The target was trans-1,2-dihydrobenzene-1,2-diol dehydrogenase from Gamasina.

Target sequence: MQSMALLMFTSLMVSTRWGIISAGKISHDFVTCLRSLRDHEVVVVAAMNVTNARKFALLHKIEKVLDNYDDMAKQDNIDIVYCGSLNPQHYTVVKHLLENGKPVLCEKPLTMCLEHTEELVKIARKNKTFLMEAIWSRFLPVYDELQKRHSEIGEIHSVEASFGLAEIGGVDRVTKPELGGSSLLDIGIYVIHFAQLIFKDVYPSEIRAVGEITPDGVDVQTCISLKYPSGKLASLTTSVLADLPCEATVFGSKGKIKVHKPFWCPDSIEVNGKTETFPYPATIGPCNYVNSSGLRYEAIHVRDCLNNGLAESPILPLEATLNMARIMQSCLDQMGAKLKI

Starting minibinder sequence: MRAKFTERERELLEQLNEAVNAYLDSGEDNTEEIRETLREFVQEARESGNEYARNALGNFDDDEELDAEQSLIFAILIFYYSDDPEVSRFFGF

Co-folded model of the target and the binder:
Amino acid sequence: MQSMALLMFTSLMVSTRWGIISAGKISHDFVTCLRSLRDHEVVVVAAMNVTNARKFALLHKIEKVLDNYDDMAKQDNIDIVYCGSLNPQHYTVVKHLLENGKPVLCEKPLTMCLEHTEELVKIARKNKTFLMEAIWSRFLPVYDELQKRHSEIGEIHSVEASFGLAEIGGVDRVTKPELGGSSLLDIGIYVIHFAQLIFKDVYPSEIRAVGEITPDGVDVQTCISLKYPSGKLASLTTSVLADLPCEATVFGSKGKIKVHKPFWCPDSIEVNGKTETFPYPATIGPCNYVNSSGLRYEAIHVRDCLNNGLAESPILPLEATLNMARIMQSCLDQMGAKLKI
Amino acid sequence: MRAKFTERERELLEQLNEAVNAYLDSGEDNTEEIRETLREFVQEARESGNEYARNALGNFDDDEELDAEQSLIFAILIFYYSDDPEVSRFFGF
Repeated sequence: MQSMALLMFTSLMVSTRWGIISAGKISHDFVTCLRSLRDHEVVVVAAMNVTNARKFALLHKIEKVLDNYDDMAKQDNIDIVYCGSLNPQHYTVVKHLLENGKPVLCEKPLTMCLEHTEELVKIARKNKTFLMEAIWSRFLPVYDELQKRHSEIGEIHSVEASFGLAEIGGVDRVTKPELGGSSLLDIGIYVIHFAQLIFKDVYPSEIRAVGEITPDGVDVQTCISLKYPSGKLASLTTSVLADLPCEATVFGSKGKIKVHKPFWCPDSIEVNGKTETFPYPATIGPCNYVNSSGLRYEAIHVRDCLNNGLAESPILPLEATLNMARIMQSCLDQMGAKLKI
Repeated sequence: MRAKFTERERELLEQLNEAVNAYLDSGEDNTEEIRETLREFVQEARESGNEYARNALGNFDDDEELDAEQSLIFAILIFYYSDDPEVSRFFGF
């Protein structure tokens, strides 16, 4: 009886209708995931170059294209906007959407600086309009398993994580200040997120960062030490100049949990030396980035939030995003980075 | 990041992008040009042994007949999967 009633309820639910900002590679991967889901559909795409929007729409069978981002706020047949544009565009695009009451899932980093993130959070809360930063790692099956099993290693005392890929140092969106370049904002966000996930989004009592800054003011590698009020520690490293292990480890009083490369989108977890795998579902087509099939989990979560009338995620609440931005801003300030805001 | 395509391959991809843009933006009746440029690109990629281009093309055979929609879709897919920075700049990524 209960199972039949639930099945009838889910069969009556209407699809979540997405508008897409930017026809870039991450938007392609995200829409490929959405098209694998029964109860999600993409109804409109916007790009500054309308030809790119037409290409994207042809590829993904999207009925409507827009030649500017502002008109997304005028669409009355969407439930949520996905923003996959370049880092410097996030603040202005998201602000306009929130001011017009449009729910937003915005790619990380939410903005280029703490002040802009604080402003967006204020607008979202004032207007009771859903906003979530697309830190997809938090919704992945491996991290759900980690949360279930951390007691098997006793009391958690420290974490370690690294994200470093030398080939990224040649990528303009990561290194050119006019395109929003920053290794910390692009990939370092994931090592900080790992520590914040493990330590329950508590703000650290001490933040120490040293790093390498280009002549243009862009950070390209960073070592970070975090101390939490409980005395727990995080040792975090990021680089676009060197290949790092790209693993993350939780150290407890009775053992350890290791998340193997790629730790930001893992398909396995090692608990006290024993490995369990969590393969991602197949996509309906190829994707640009490793394990992009996992982007489906944040999309499913957003639908759940919207269907329950929530203004923010209970799993990645806006206060967690604020603490992430506060930690990143402290690190950038200590290193003397001069990012173009 | 190092270029993944030869100079000739990039020239063909630039021609292909221009032809696709003309088709999409102005409705130009140029689907045969798109097919011919795509076939020439496939031939160049196979002769050069370009592993990236082979992976993007899958099991495409030179002798297979592509219709206009297949040719457009395949042309668009090439540059979504490219890691070549000069190709990416042509398409605005």

All structures and binding outcomes described here were computed rather than measured, and experiments could give different results.

Computationally, the mutant carrying S71->R and F74->L bound unfavorably compared with the starting design. Both positions lay in binder helix 4, and neither original residue had been in steady contact with the target. The mutant could not be placed on the target with confidence, and the contacts offered no explanation for the decline. The starting sequence remained the working design.

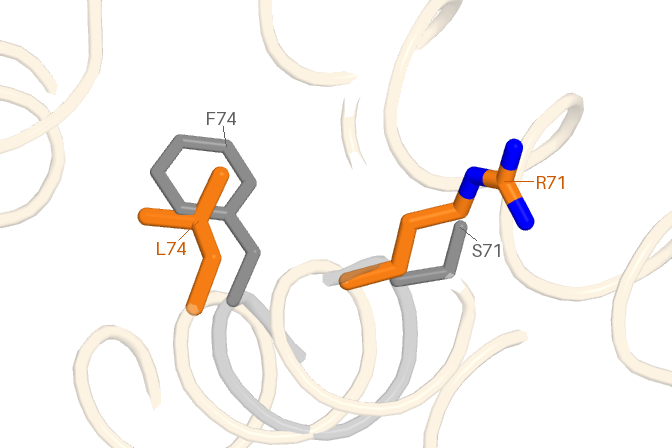
The S71->R and F74->L edits, with no target residue near enough to be drawn; in the close-ups, old side chains are gray, new ones orange and target residues blue. Dashes in these pictures mark polar contacts in a single prediction; a bond that most other predictions lack is treated as absent in the text.

The N17->D mutant was assessed next, and its predicted binding was weaker than that of the working design. N17, in binder helix 1, had formed a hydrogen bond with target K55. An aspartate might have been expected to pair with that lysine, but no reliable binding geometry emerged. The neutral amide, which can both donate and accept hydrogen bonds, apparently suited this site better than a carboxylate. N17 was retained.

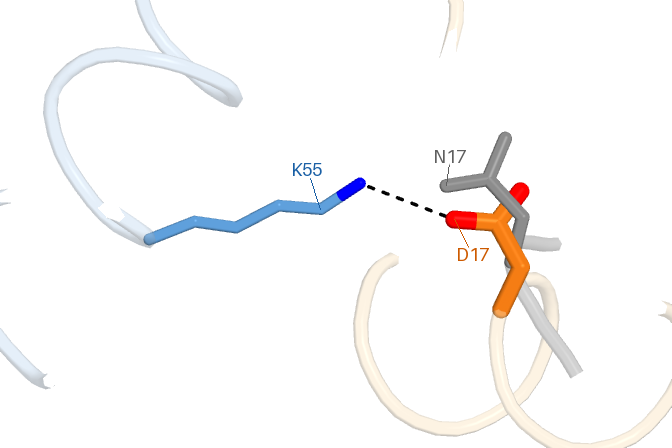
The N17->D edit, shown with target K55.

The pair S82->G and F93->L was expected to weaken binding. Both binder residues lay in loops and had engaged target K25, S82 through a backbone hydrogen bond and F93 through side-chain packing. The mutant's position on the target was uncertain. Glycine keeps the backbone groups but adds flexibility, and leucine offers less surface than phenylalanine, so either edit could have loosened the hold on K25. Neither was kept.

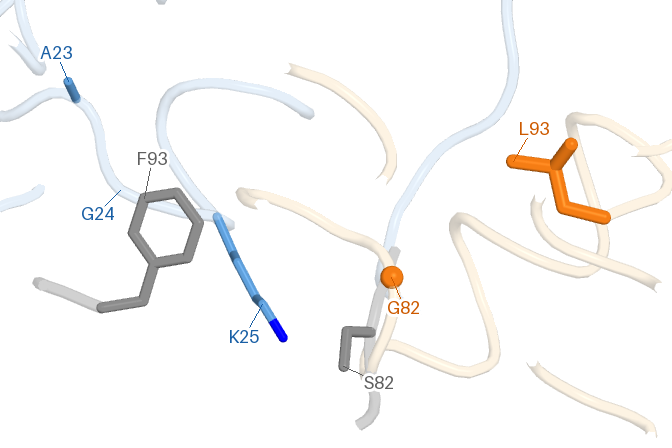
The F93->L and S82->G edits, overlaid on the earlier design's pose, with target A23, G24 and K25.

Once I76->A and Y80->F were introduced, the modelled interaction weakened sharply. In binder helix 4, I76 had rested against target K55 and L59. Y80 had lain against target K25, H28, F56 and L59 while hydrogen bonding to the backbone of A23. No dependable placement was found for the mutant. Alanine removed most of a hydrophobic side chain and phenylalanine removed the hydroxyl, so both packing and a polar anchor probably suffered, although their shares could not be separated. The edits were discarded.

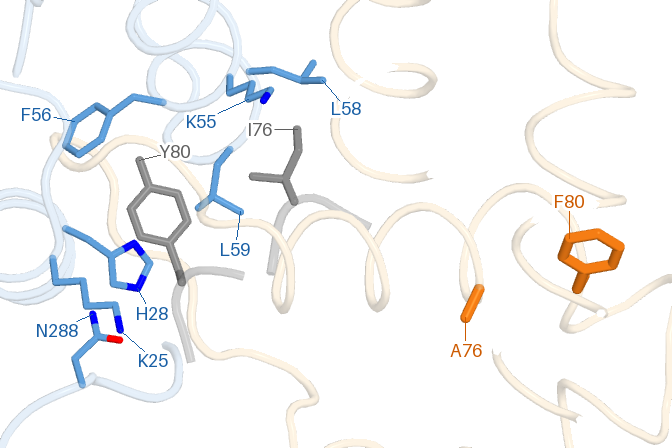
The Y80->F and I76->A edits, overlaid on the earlier design's pose, with target residues including H28, K55, F56 and L59.

The binder carrying Y23->R and L77->R outperformed the working design in predicted binding. Binder position 23, in helix 1, had no steady target contact as either tyrosine or arginine. In helix 4, L77 had packed against target L59, which R77 only grazed. These contacts did not account for the gain. Replacing hydrophobic side chains with positive ones may have suited this acidic binder, but neither edit was tested alone. Both entered the working design.

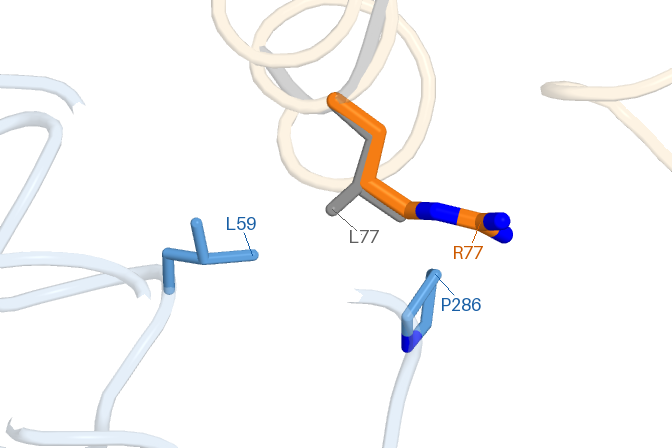
The L77->R edit, shown with target L59 and P286.

When N17->D was made in this new background, predicted binding fell steeply. Binder N17 had still been hydrogen bonded to target K55, and the aspartate mutant again lacked a trustworthy placement. Two declines from the same single edit suggested that a nearby lysine was not sufficient reason to introduce an acid. The working design kept N17.

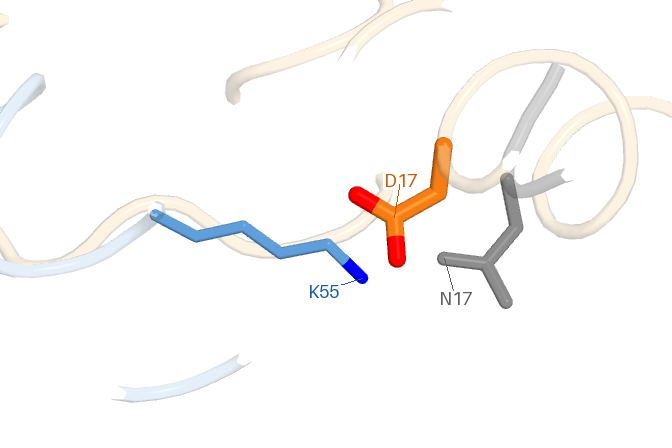
The N17->D edit, overlaid on the earlier design's pose, with target K55.

In the calculations, the mutant with E69->K and F79->A bound less favorably than the working design. Both edits were in binder helix 4. E69 had leaned against target L58, whereas K69 made only marginal contact with it. F79 had brushed target K25, and A79 had no steady partner. The loss of these modest contacts may have mattered, as might the charge reversal or the removal of an aromatic ring from the helix. The pair was not carried forward.

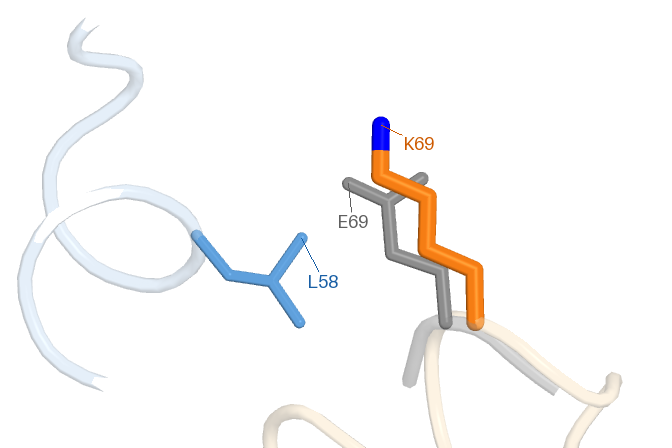
The E69->K edit, shown with target L58.

For the F91->T mutant, computed binding was stronger than that of the working design. F91, in binder helix 5, had made a backbone hydrogen bond to target N52 and lain against K55, whereas T91 only skimmed target A23 and N52. Its neighbors, however, found new partners. Binder F90 gained a backbone hydrogen bond to target K55, and binder F93 left target K25 to pack against L86 and form a backbone hydrogen bond with S22. The smaller side chain probably allowed the binder's C-terminal segment to settle more favorably. T91 joined the working design.

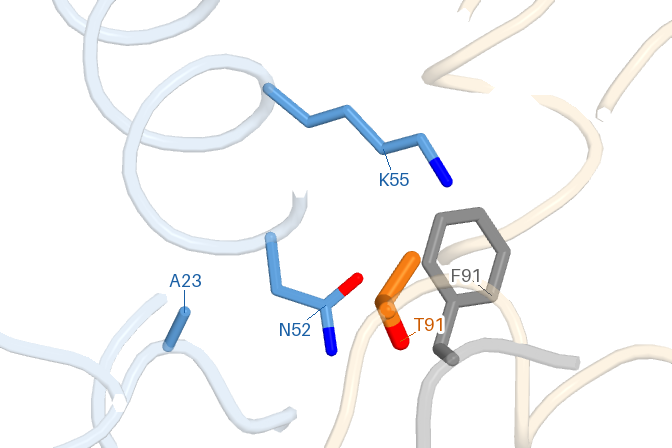
The F91->T edit, shown with target A23, N52 and K55.

Together, N21->D and Y80->D were expected to weaken binding greatly. In binder helix 1, N21 had contacted target T51 and hydrogen bonded to K55, while D21 formed a salt bridge with K55. D80 hydrogen bonded to target H28 but lacked the tyrosine's bond to the A23 backbone and its packing against H28 and L59. Elsewhere, binder Y81 lost its packing with H28, and binder F93 exchanged target S22 and L86 for F56. Binder L24 and I76 gained contacts with target R54 and L58, respectively, but these did not compensate. A short, charged side chain in the tyrosine's partly hydrophobic site was a plausible cause, though D21 may also have contributed. Both edits were dropped.

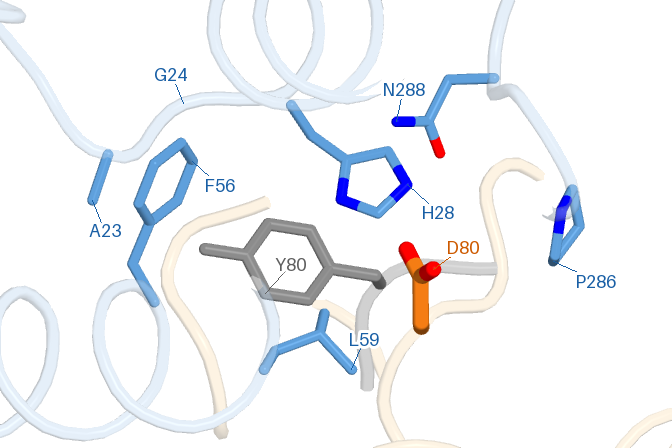
The Y80->D edit, shown with target residues including A23, H28, F56 and L59.

With E14->I and N21->S introduced into binder helix 1, the predicted interaction strengthened. Position 14 made no steady target contact before or after the edit. S21 gave up the asparagine's hydrogen bond to target K55 and lay only lightly against T51 and K55. The contacts therefore did not explain the improvement, and it could not be assigned to either edit, but the N21 hydrogen bond appeared to be dispensable. Both edits were carried forward.

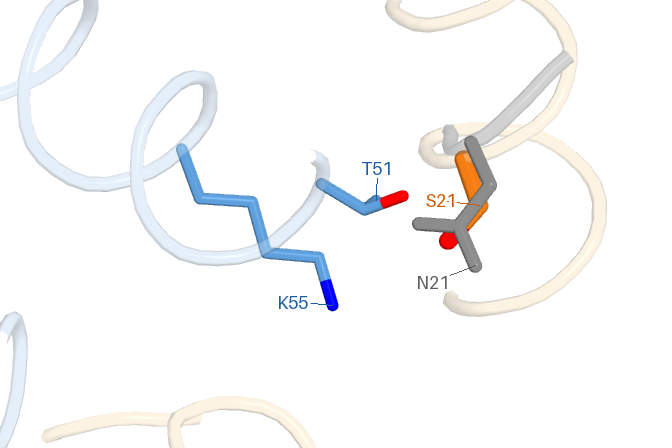
The N21->S edit, shown with target T51 and K55.

The binder carrying Y81->L and T91->F underperformed the working design in modelled binding. Y81, in binder helix 4, had packed against target H28 and P286 and hydrogen bonded to the P286 backbone. L81 lay along target P286, C287 and N288, but had no hydroxyl for that bond and no packing with H28. The restored F91 only brushed target N52. Binder R89 gained a salt bridge with target D172, while the binder's R77, F90 and F93 lost their contacts with target L59, K55 and L86, respectively. The losses at F90 and F93 were consistent with a reversal of the earlier benefit of T91, although the leucine may have shared responsibility. The working design was unchanged.

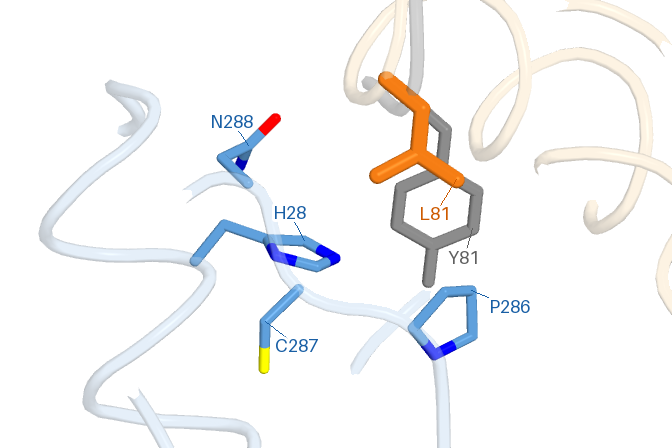
The Y81->L edit, shown with target H28, P286, C287 and N288.

With S21->R and D25->E, predicted binding went down markedly. In binder helix 1, S21 had made only faint contact with target T51 and K55. D25 had packed against and hydrogen bonded to target T51 and formed a salt bridge with R54. The model could not position the mutant reliably. Arginine may have crowded the site and been repelled by target R54 and K55, while glutamate, despite keeping the charge, may have been too long to reproduce the aspartate's geometry. Neither edit was adopted.

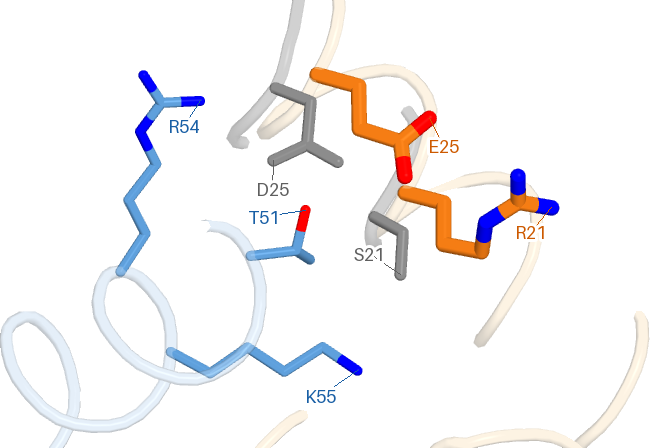
The D25->E and S21->R edits, shown with target T51, R54 and K55.

Computationally, the mutant carrying I76->L and F93->W bound comparably to the working design. Binder L76 covered target K55, L58 and L59, as the isoleucine had. Binder F93 had rested on target L86, whereas W93 lay against target G24, K25, H28 and N288 and hydrogen bonded to the A23 backbone. The binder also shifted on the target. Its Y80 lost A23 and H28 but gained packing with K55 and a hydrogen bond to the F56 backbone. Binder S21 gained a hydrogen bond to target K55, and binder R77 lost target L59. The tryptophan seemed to take over part of the tyrosine's site, trading contacts without a net benefit. The working design was left as it was.

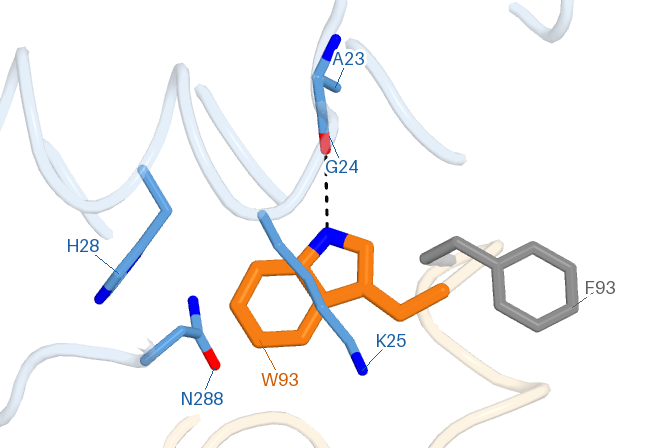
The F93->W edit, with the old binder overlaid on the new pose, shown with target A23, G24, K25, H28 and N288.

The S71->R and F74->L pair was assessed again, and its predicted binding was on par with that of the working design. Neither binder position contacted the target steadily before or after editing, although binder R89 gained a salt bridge with target D172. The same pair had been unfavorable in the starting design, so its effect appeared to depend on the surrounding sequence. It was not retained.

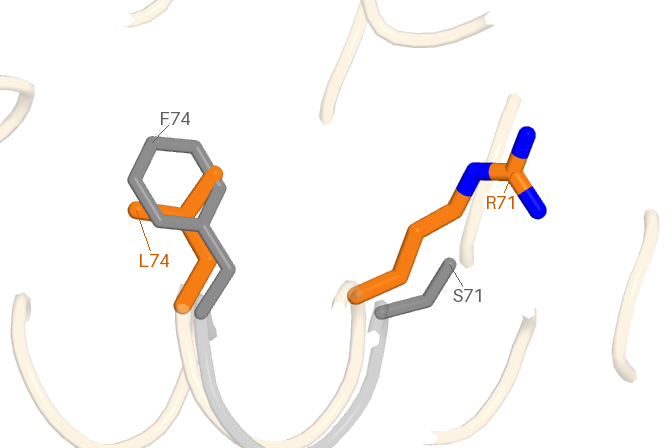
The S71->R and F74->L edits, with no target residue close enough to be shown.

The best design overall carried E14->I, N21->S, Y23->R, L77->R and F91->T. It was predicted to bind far better than the starting design, and its interface was modelled with confidence.

Final sequence: MRAKFTERERELLIQLNEAVSARLDSGEDNTEEIRETLREFVQEARESGNEYARNALGNFDDDEELDAEQSLIFAIRIFYYSDDPEVSRFTGF

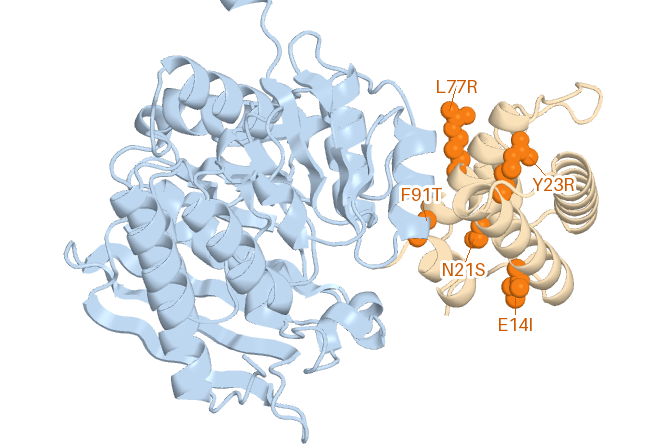
The whole final complex, with the target in pale blue, the binder in pale orange and side chains that differ from the start as orange spheres.

Overall, the predictions favored a binder that combined hydrophobic packing on target L58, L59 and the aliphatic part of K55 with well-placed polar anchors. In binder helix 4, this meant L72, a bulky aliphatic residue at position 76, and tyrosines at 80 and 81 that packed against target H28 and hydrogen bonded to the backbones of A23 and P286. R77 also rested on target L59. In helix 1, the favored arrangement was a neutral N17 bonded to target K55, L24 against R54 and K55, a small residue at 21, and a short acid at 25 engaging T51 and R54. Toward the C terminus, binder S82 and S88 hydrogen bonded to target K25, and the small T91 appeared to let F90 reach target K55 and F93 reach L86.

The predictions most clearly disfavored aspartate at binder position 17 and phenylalanine in place of T91. Mutants that replaced either interface tyrosine, truncated I76, shortened S82 and F93, or lengthened residues 21 and 25 also fared worse, though each of these changes was tested only as part of a pair of edits.